# A minibinder against DNA polymerase III PolC-type

The starting design is a 90-residue minibinder with three helices, set against DNA polymerase III PolC-type from Eubacteriales. Its third helix supplies most of the interface, with help from the other two and a short tail. Every structure and binding effect described here is computed, not measured.

Target sequence, possibly a single domain: MYKKGDFHIHSTFSDGGHNPKEIVMLSKKRNVDIIALTDHNNTDGIDEAISSGKQLGIKVIPGVELSTRYNDSRVHVLGYFKDDSYKNELLIEILRNVKRHKISSIKRLLGKSINFESKKDVLSVETGIEILKFFGATVILAHPVLLTKNHFQEIVKLNFDGLEAKYFSNTDEDTEYFLEVARNRNWIYTAGSDFHSCSEPFRAHGMIGDIFLNEQEILNFLVQGNLLHV

Starting binder: MSKADREAVELYEKIALLLEEENDELDEMLAAGGGGEYDRRRARFREILDETIEFAYDEYVNHPNREVKKAALRLVHTAEDAYDEMFGRR

Folding the sequences together gives this model.
Amino acid sequence: MYKKGDFHIHSTFSDGGHNPKEIVMLSKKRNVDIIALTDHNNTDGIDEAISSGKQLGIKVIPGVELSTRYNDSRVHVLGYFKDDSYKNELLIEILRNVKRHKISSIKRLLGKSINFESKKDVLSVETGIEILKFFGATVILAHPVLLTKNHFQEIVKLNFDGLEAKYFSNTDEDTEYFLEVARNRNWIYTAGSDFHSCSEPFRAHGMIGDIFLNEQEILNFLVQGNLLHV
Amino acid sequence: MSKADREAVELYEKIALLLEEENDELDEMLAAGGGGEYDRRRARFREILDETIEFAYDEYVNHPNREVKKAALRLVHTAEDAYDEMFGRR
């Protein structure tokens, strides 16, 4: 059974300083036995992470951190995939255009399956949630501590499956508040270091395992998130 | 929260909005074909993002007030995201 999980980690496939194999090795060294790789708008590093994880006894949950906007403010949305949907070519094309601020070019590919909302050719939070759910992901509001109080009060009403209640920059009071929000909404909660790099110039974030889900919390996350068979 | 702390939070939020405005203008200039003015502003924007990340990170680490620290970290994230989107890994 898993004892420490960190579900918010970046690799060189986005803005992190370590390739997926190195991330798995760091996780092992730091006694973290389940992780998710959640690169910005990119899922290309996941197969390497999973393969390395199998070799080192580290469970890797496929993930992504999707860039969206609420009232011109950046809002990150985490997705966790139950199967190989993270390799879907339509998803990959969507993610590429989210990064490029060119999502109007994929509007026809989304069709009527998704209630598409966009301004300045960037993705709204609502549409971001719908896209991730369309590909079967469990959808988590990233680092809610970084939202203004006014934005959080509105964004929390959206169709998330849960939130990242445990985050490296949280005070204990912040964590208690977000755990209470999750409890009251019957939401999933996760923990994430938002790890990017061990290197000094890019260390604006936590180290792998600085914040984690414990054994019971991991089980709850995997069960409620339909990730138990990943 | 002191008046000075409220003013700091408001300033960091204003800076984040200005970064988003410049990012949007650069996207529009590129879509229109780019050019020398685009190249100059893009290079300057890279410098501004680097400076903002360093400043805001120092504020996050060193500021005694929790709300100012949160605003500062939010500004770090805004600037890092813009940097990654436009220039790739920093």

Binder helix 1 faces the target's Arg74, His101 and Lys120, while helix 2 rests against target Ser169, Arg203 and Ala204. Helix 3 runs from target Asp174, past Leu146 and His205, to Asp15 and His101. Both chains have an Arg74.

Each mutant is compared with the parent sequence, meaning the best design so far.

## Helices 1 and 3 along the target

In the binder, Arg74 hydrogen-bonds to the backbone of target Leu146, Ala82 grazes target Arg74, and Asp84 rests on target Asp15. Could Arg74Ala/Ala82Tyr/Asp84Met cost the binder some of its predicted grip?

Yes, the modelled grip loosens greatly, and the changes are dropped. Tyr82 lies against target Arg74 and Met84 against target Asp15, but Ala74 has no lasting contact. Binder Glu20 also loses its salt bridge to target Arg74. These losses may outweigh the new packing, though no single change can be blamed.

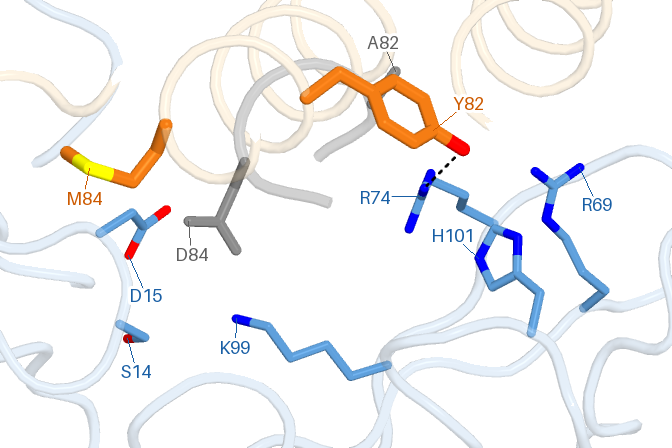
Asp84Met and Ala82Tyr near target Asp15 and Arg74, with old side chains gray, new ones orange and target residues blue. Here and below, any dashes link polar atoms that lie close in one sampled model; a bond that most other predictions lack is treated as absent in the text.

Binder Glu13, on helix 1, only brushes target Thr148. True or false: Glu13Lys would boost predicted affinity?

False; computed affinity falls sharply, and the parent sequence stays. Lys13 finds no steady partner on the target. Reversing the charge may be unfavourable here, but the contacts do not explain so large an effect.

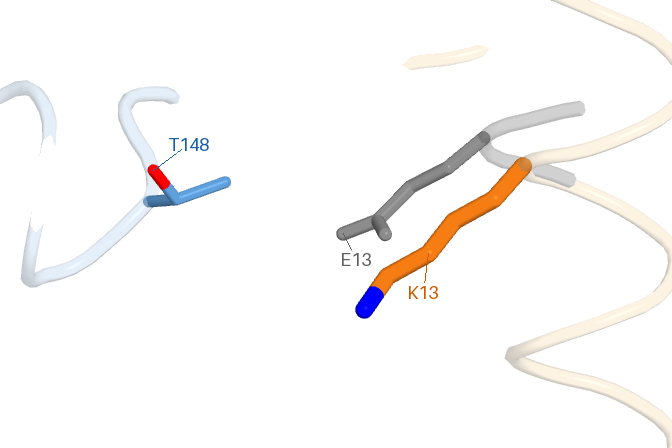
Glu13Lys beside target Thr148.

Binder Asp24, also on helix 1, forms a salt bridge with target Lys120. Does Asp24Glu favour binding in the model, or disfavour it?

It strongly disfavours predicted binding, so Asp24 stays. Glu24 keeps the charge but holds no stable contact. In this setting, the extra methylene probably carries the carboxylate out of position for the lysine.

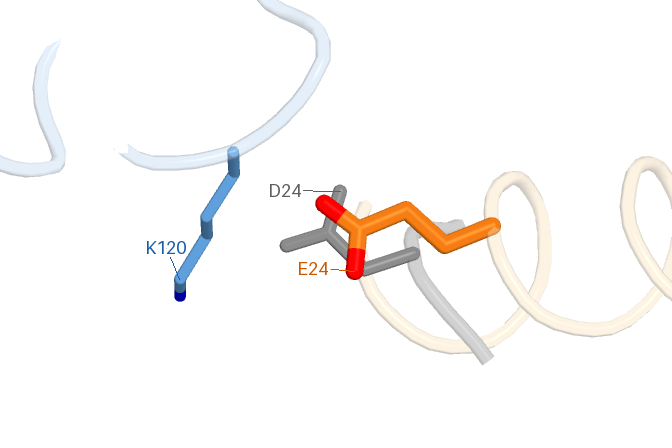
Asp24Glu beside target Lys120.

Binder His77, midway along helix 3, sits against target His143 and Leu146. Any predicted binding penalty from His77Tyr?

Yes, the model gives a penalty, and His77 is retained. Tyr77 keeps both neighbours, reaches target His205, and hydrogen-bonds to target Tyr167 and Asp194. Fitting a larger ring among these polar groups may cost more than the new bonds repay. A richer set of contacts need not mean a better design.

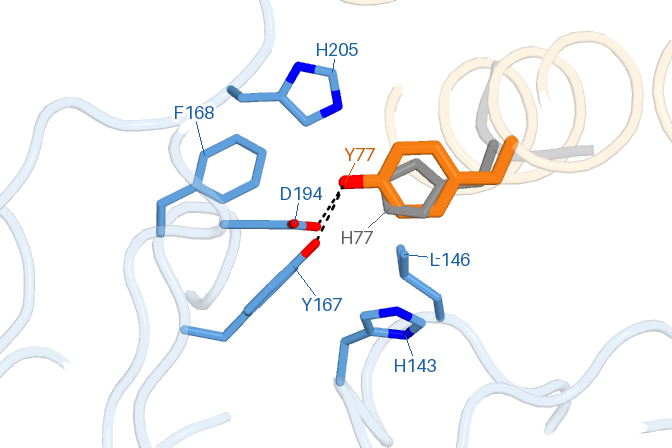
His77Tyr among target His143, Leu146, Tyr167, Asp194 and His205.

Binder Asp27, on helix 1, hydrogen-bonds to target His101. How does predicted binding shift, if at all, with Asp27Phe?

It shifts upward in the model, and this mutant becomes the parent sequence. Phe27 lies against target Arg100 and His101. Elsewhere, binder Asp24 gains a salt bridge to target Arg69, and binder Asp84 gains one to target Lys99. Arginine and histidine both offer flat surfaces, which probably suit an aromatic ring better than a small carboxylate.

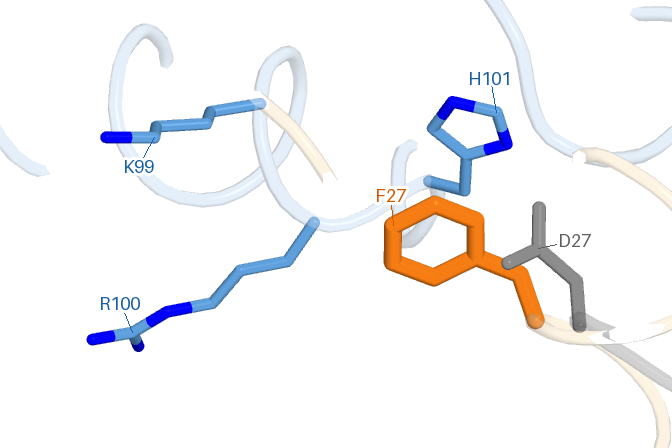
Asp27Phe with target Lys99, Arg100 and His101.

## Helix 3, from target Leu146 to Lys99

Binder Leu73 nestles against target Leu146 and Ala204. Could Leu73Lys weaken the binder's modelled grip?

Yes, the predicted grip loosens, and Leu73 stays. Lys73 still touches target Leu146 and adds a hydrogen bond to target His205, but leaves Ala204. The salt bridge from binder Lys70 to target Asp174 also goes. A charged tip seems a poor exchange for leucine on this nonpolar patch.

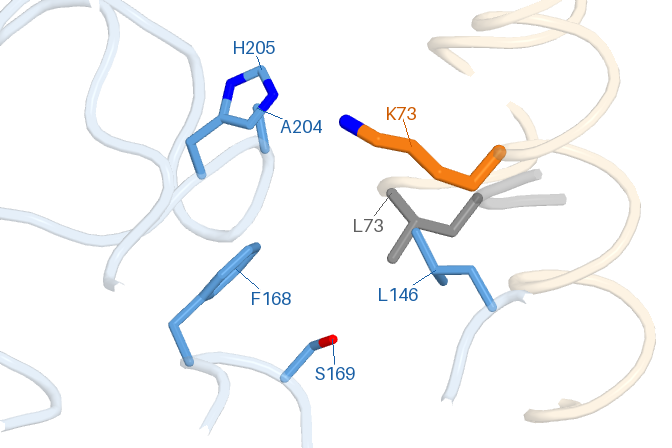
Leu73Lys with target Leu146, Ala204 and His205.

While binder Leu73 covers that patch, binder Asp84 pairs with target Lys99, and binder Glu85 makes a salt bridge to target Arg74 and a hydrogen bond to target His101. True or false: Leu73Glu/Asp84Asn/Glu85Met would raise computed affinity?

False; predicted affinity drops steeply, and none of the changes is kept. The binder cannot be placed reliably, so its new contacts are unknown. Putting a charge on the nonpolar patch while removing two salt-bridging acids is a plausible cause, but the effects cannot be separated.

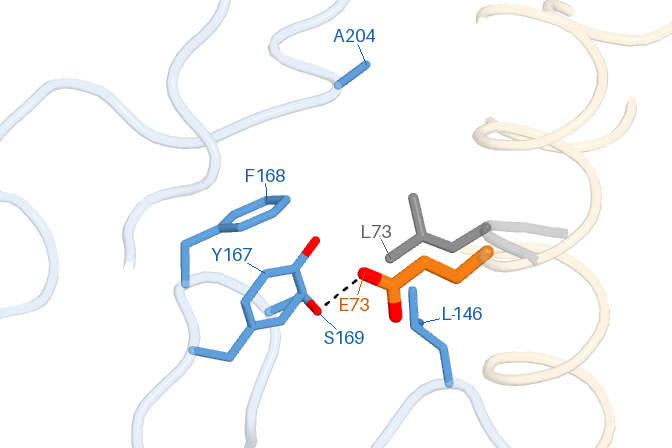
Leu73Glu near target Leu146, Tyr167 and Ala204.

Binder Asp84, near the end of helix 3, has its salt bridge to target Lys99. Is Asp84Tyr expected to favour binding or disfavour it?

It favours predicted binding, and Tyr84 joins Phe27 in the parent sequence. The ring spreads over target Ser14, Asp15 and Lys99, while binder Arg89 gains a hydrogen bond to the backbone of target Thr12. Broader packing, with less negative charge near target Asp15, probably more than repays the lost ion pair.

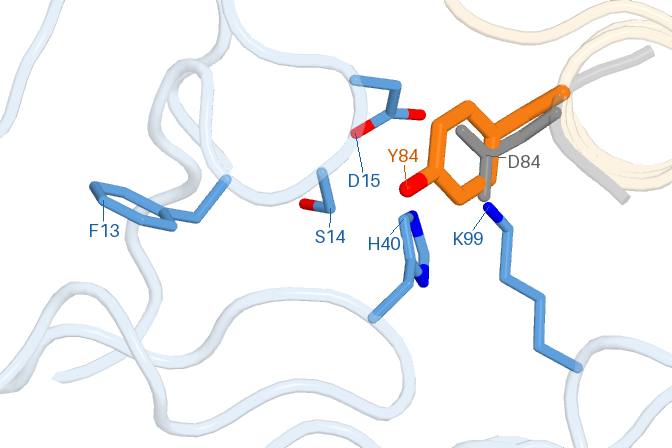
Asp84Tyr with target Ser14, Asp15 and Lys99.

## Around target Asp72, Asp174 and His205

On binder helix 1, Glu13 skims target Thr148, and Glu20 forms salt bridges with target Arg69 and Arg74. On helix 3, Arg66 pairs with target Asp174. Any computed binding penalty from Glu13Asp/Glu20Asn/Arg66Tyr?

None; the prediction is a bonus, and all three changes carry forward. Asp13 remains at the fringe of the interface. Asn20 sits against both target arginines and hydrogen-bonds to target Arg74 and the backbone of target Asp72. Tyr66 rests on target Thr171 and hydrogen-bonds to target Asp174, which loses its salt bridge to binder Lys70. An amide or a phenol can both donate and accept hydrogen bonds, which may suit these sites, but no change can be credited alone.

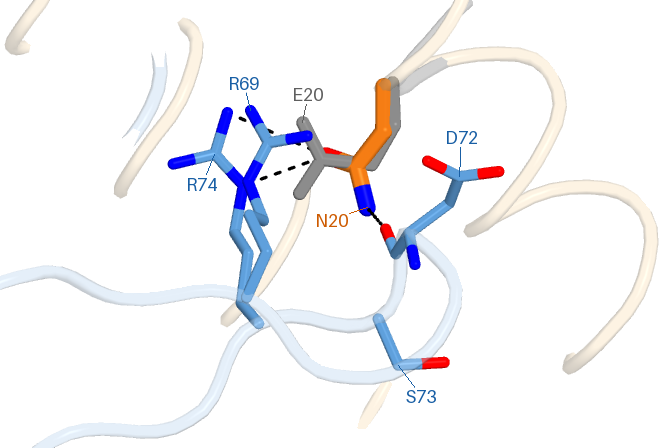
Glu20Asn with target Arg69, Asp72, Ser73 and Arg74.

Binder Glu80, on helix 3, hydrogen-bonds to target His205. Which way, if any, does modelled binding move with Glu80Ser?

Predicted binding hardly moves, and the parent sequence stands. The shorter Ser80 has no persistent target contact, suggesting that the original hydrogen bond adds little overall.

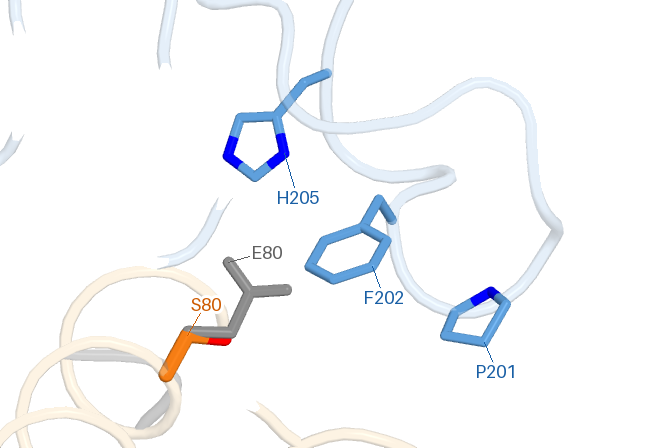
Glu80Ser near target Pro201, Phe202 and His205.

Binder Leu17, on helix 1, leans on target Asp72. Could Leu17Tyr cost some predicted grip?

No, the computed grip stays much as before, and Leu17 remains. Tyr17 leans on the same aspartate, while binder Asn20 loses its packing against target Arg69 and binder Tyr84 its hydrogen bond to target Lys99. The site apparently has room for a ring but offers it no new partner.

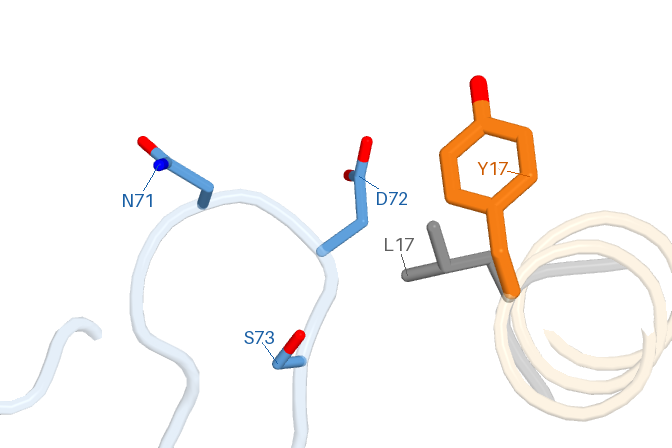
Leu17Tyr beside target Asn71, Asp72 and Ser73.

## The tail and the target's basic patch

Binder Arg89, in the tail, lies across target Thr12, Ser14 and Asp15 and hydrogen-bonds to the Thr12 backbone. True or false: Arg89Leu would increase modelled affinity?

False; predicted affinity stays about level, and Arg89 is kept. Leu89 touches only target Asp15. The tail may be mobile enough that its contacts are worth little.

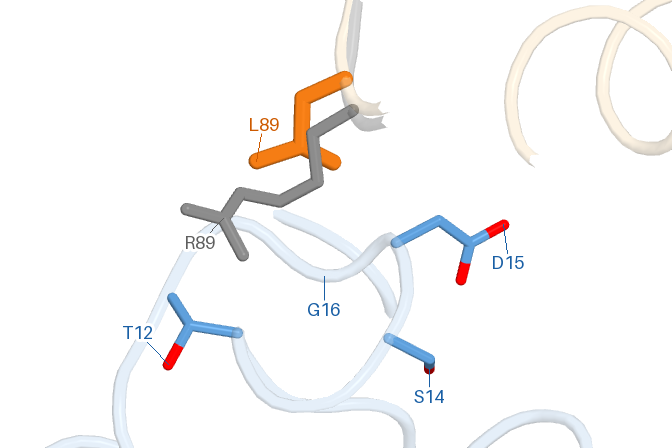
Arg89Leu with target Thr12, Ser14, Asp15 and Gly16.

Binder Glu28, on helix 1, makes only glancing contact with target Lys120. Does Glu28Ala favour predicted binding or disfavour it?

Neither, it seems from the model, so the parent sequence is unchanged. Ala28 has no regular contact with the target. The nearby opposite charges were probably too loosely paired to matter.

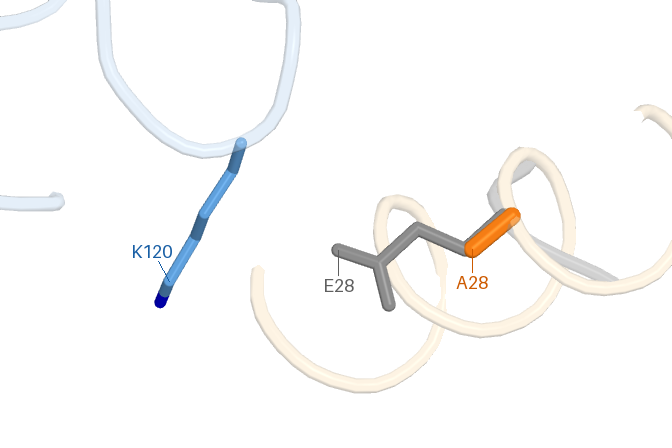
Glu28Ala beside target Lys120.

Binder Asn20 hydrogen-bonds to target Asp72 and Arg74, and binder Asp24 pairs with target Arg69. On helix 3, Asp81 touches target Arg74 and hydrogen-bonds to target His76. Any expected binding penalty from Asn20His/Asp24Gln/Asp81Ser?

Yes, a large predicted penalty, and the mutant is set aside. No trustworthy bound arrangement emerges from which to read contacts. Removing two acids and reshaping position 20 probably disrupts the polar network around the target's arginines, though each change's share is unknown.

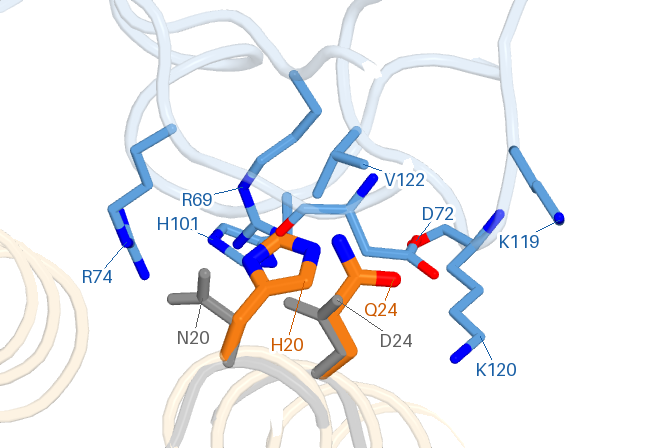
Asn20His and Asp24Gln, laid onto the parent sequence's pose, near target Arg69, Asp72, Arg74 and Lys120.

Binder Asp24 now has a salt bridge to target Arg69 and rests against target Lys120. How does computed binding shift, if at all, with Asp24Glu in this parent sequence?

It shows no real shift in the prediction, and Asp24 stays. Glu24 keeps both contacts, although binder Asn20 no longer lies against target Arg69. The same change fares far worse in the starting design, where it loses its partner. The longer acid seems tolerable when a salt bridge survives.

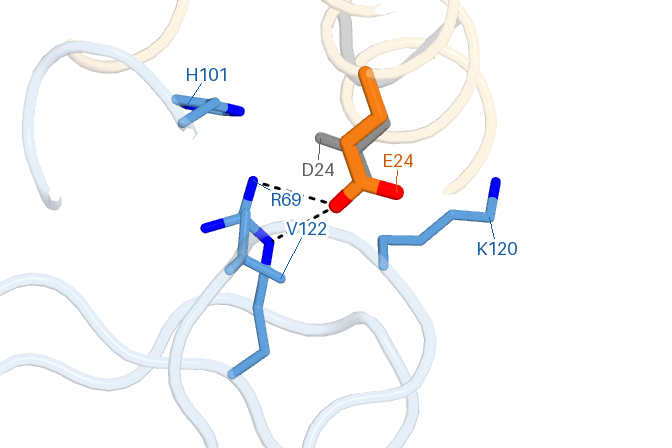
Asp24Glu with target Arg69, His101, Lys120 and Val122.

Binder Phe27 covers target Arg100 and His101. Could Phe27Trp loosen the predicted grip?

No, the modelled grip is about the same, and Phe27 is retained. Trp27 covers the same pair, while binder Tyr60 loses touch with target Ala204. A phenyl ring probably already uses most of the available surface.

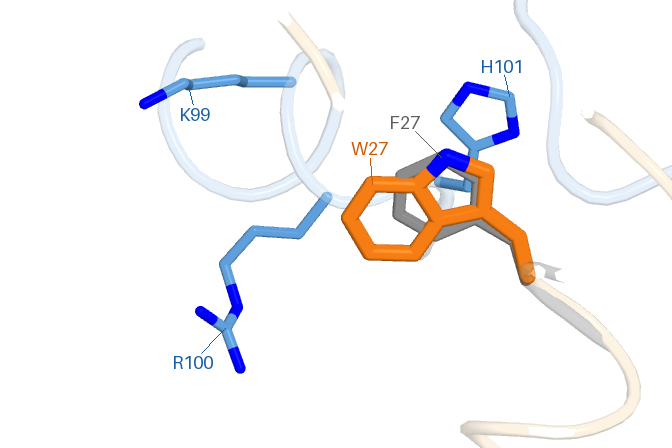
Phe27Trp with target Lys99, Arg100 and His101.

## The whole interface

The best design carries Glu13Asp/Glu20Asn/Asp27Phe/Arg66Tyr/Asp84Tyr. It is predicted to bind far better than the starting design, and its interface is modelled with confidence.

Final binder: MSKADREAVELYDKIALLLNEENDELFEMLAAGGGGEYDRRRARFREILDETIEFAYDEYVNHPNYEVKKAALRLVHTAEDAYYEMFGRR

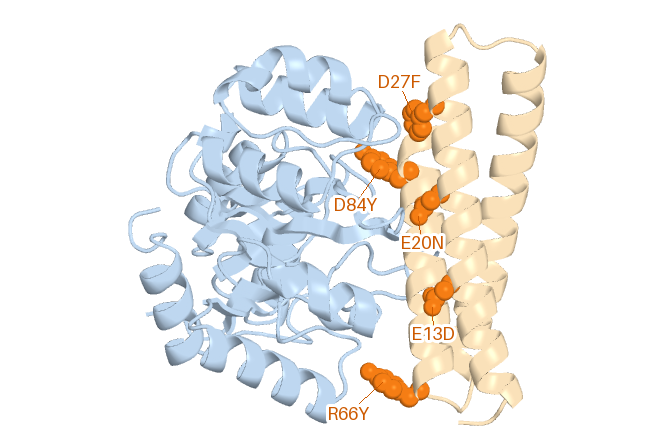
The final complex, with the target pale blue, the binder pale orange and side chains that differ from the start as orange spheres.

The predictions favour aromatic side chains at two binder positions: phenylalanine or tryptophan at 27, against target Arg100 and His101, and tyrosine at 84, across target Ser14, Asp15 and Lys99. Beside target Leu146, they prefer binder Leu73 to lysine and binder His77 to tyrosine.

Around target Arg69 and Arg74, they favour a polar, largely acidic set of binder residues: Asn20, a salt-bridging acid at 24, Asp81 and Glu85. Support for Asn20, Asp81 and Glu85 comes only from combined changes, as does that for binder Tyr66 beside target Asp174. Binder positions 17, 28, 80 and 89 each tolerate the one alternative tried.

The predictions argue against lysine at binder position 13, a charge at 73, and stripping several acids from the face that meets the target's basic residues. They also suggest judging even a conservative change afresh in each parent sequence, since its partners may have changed.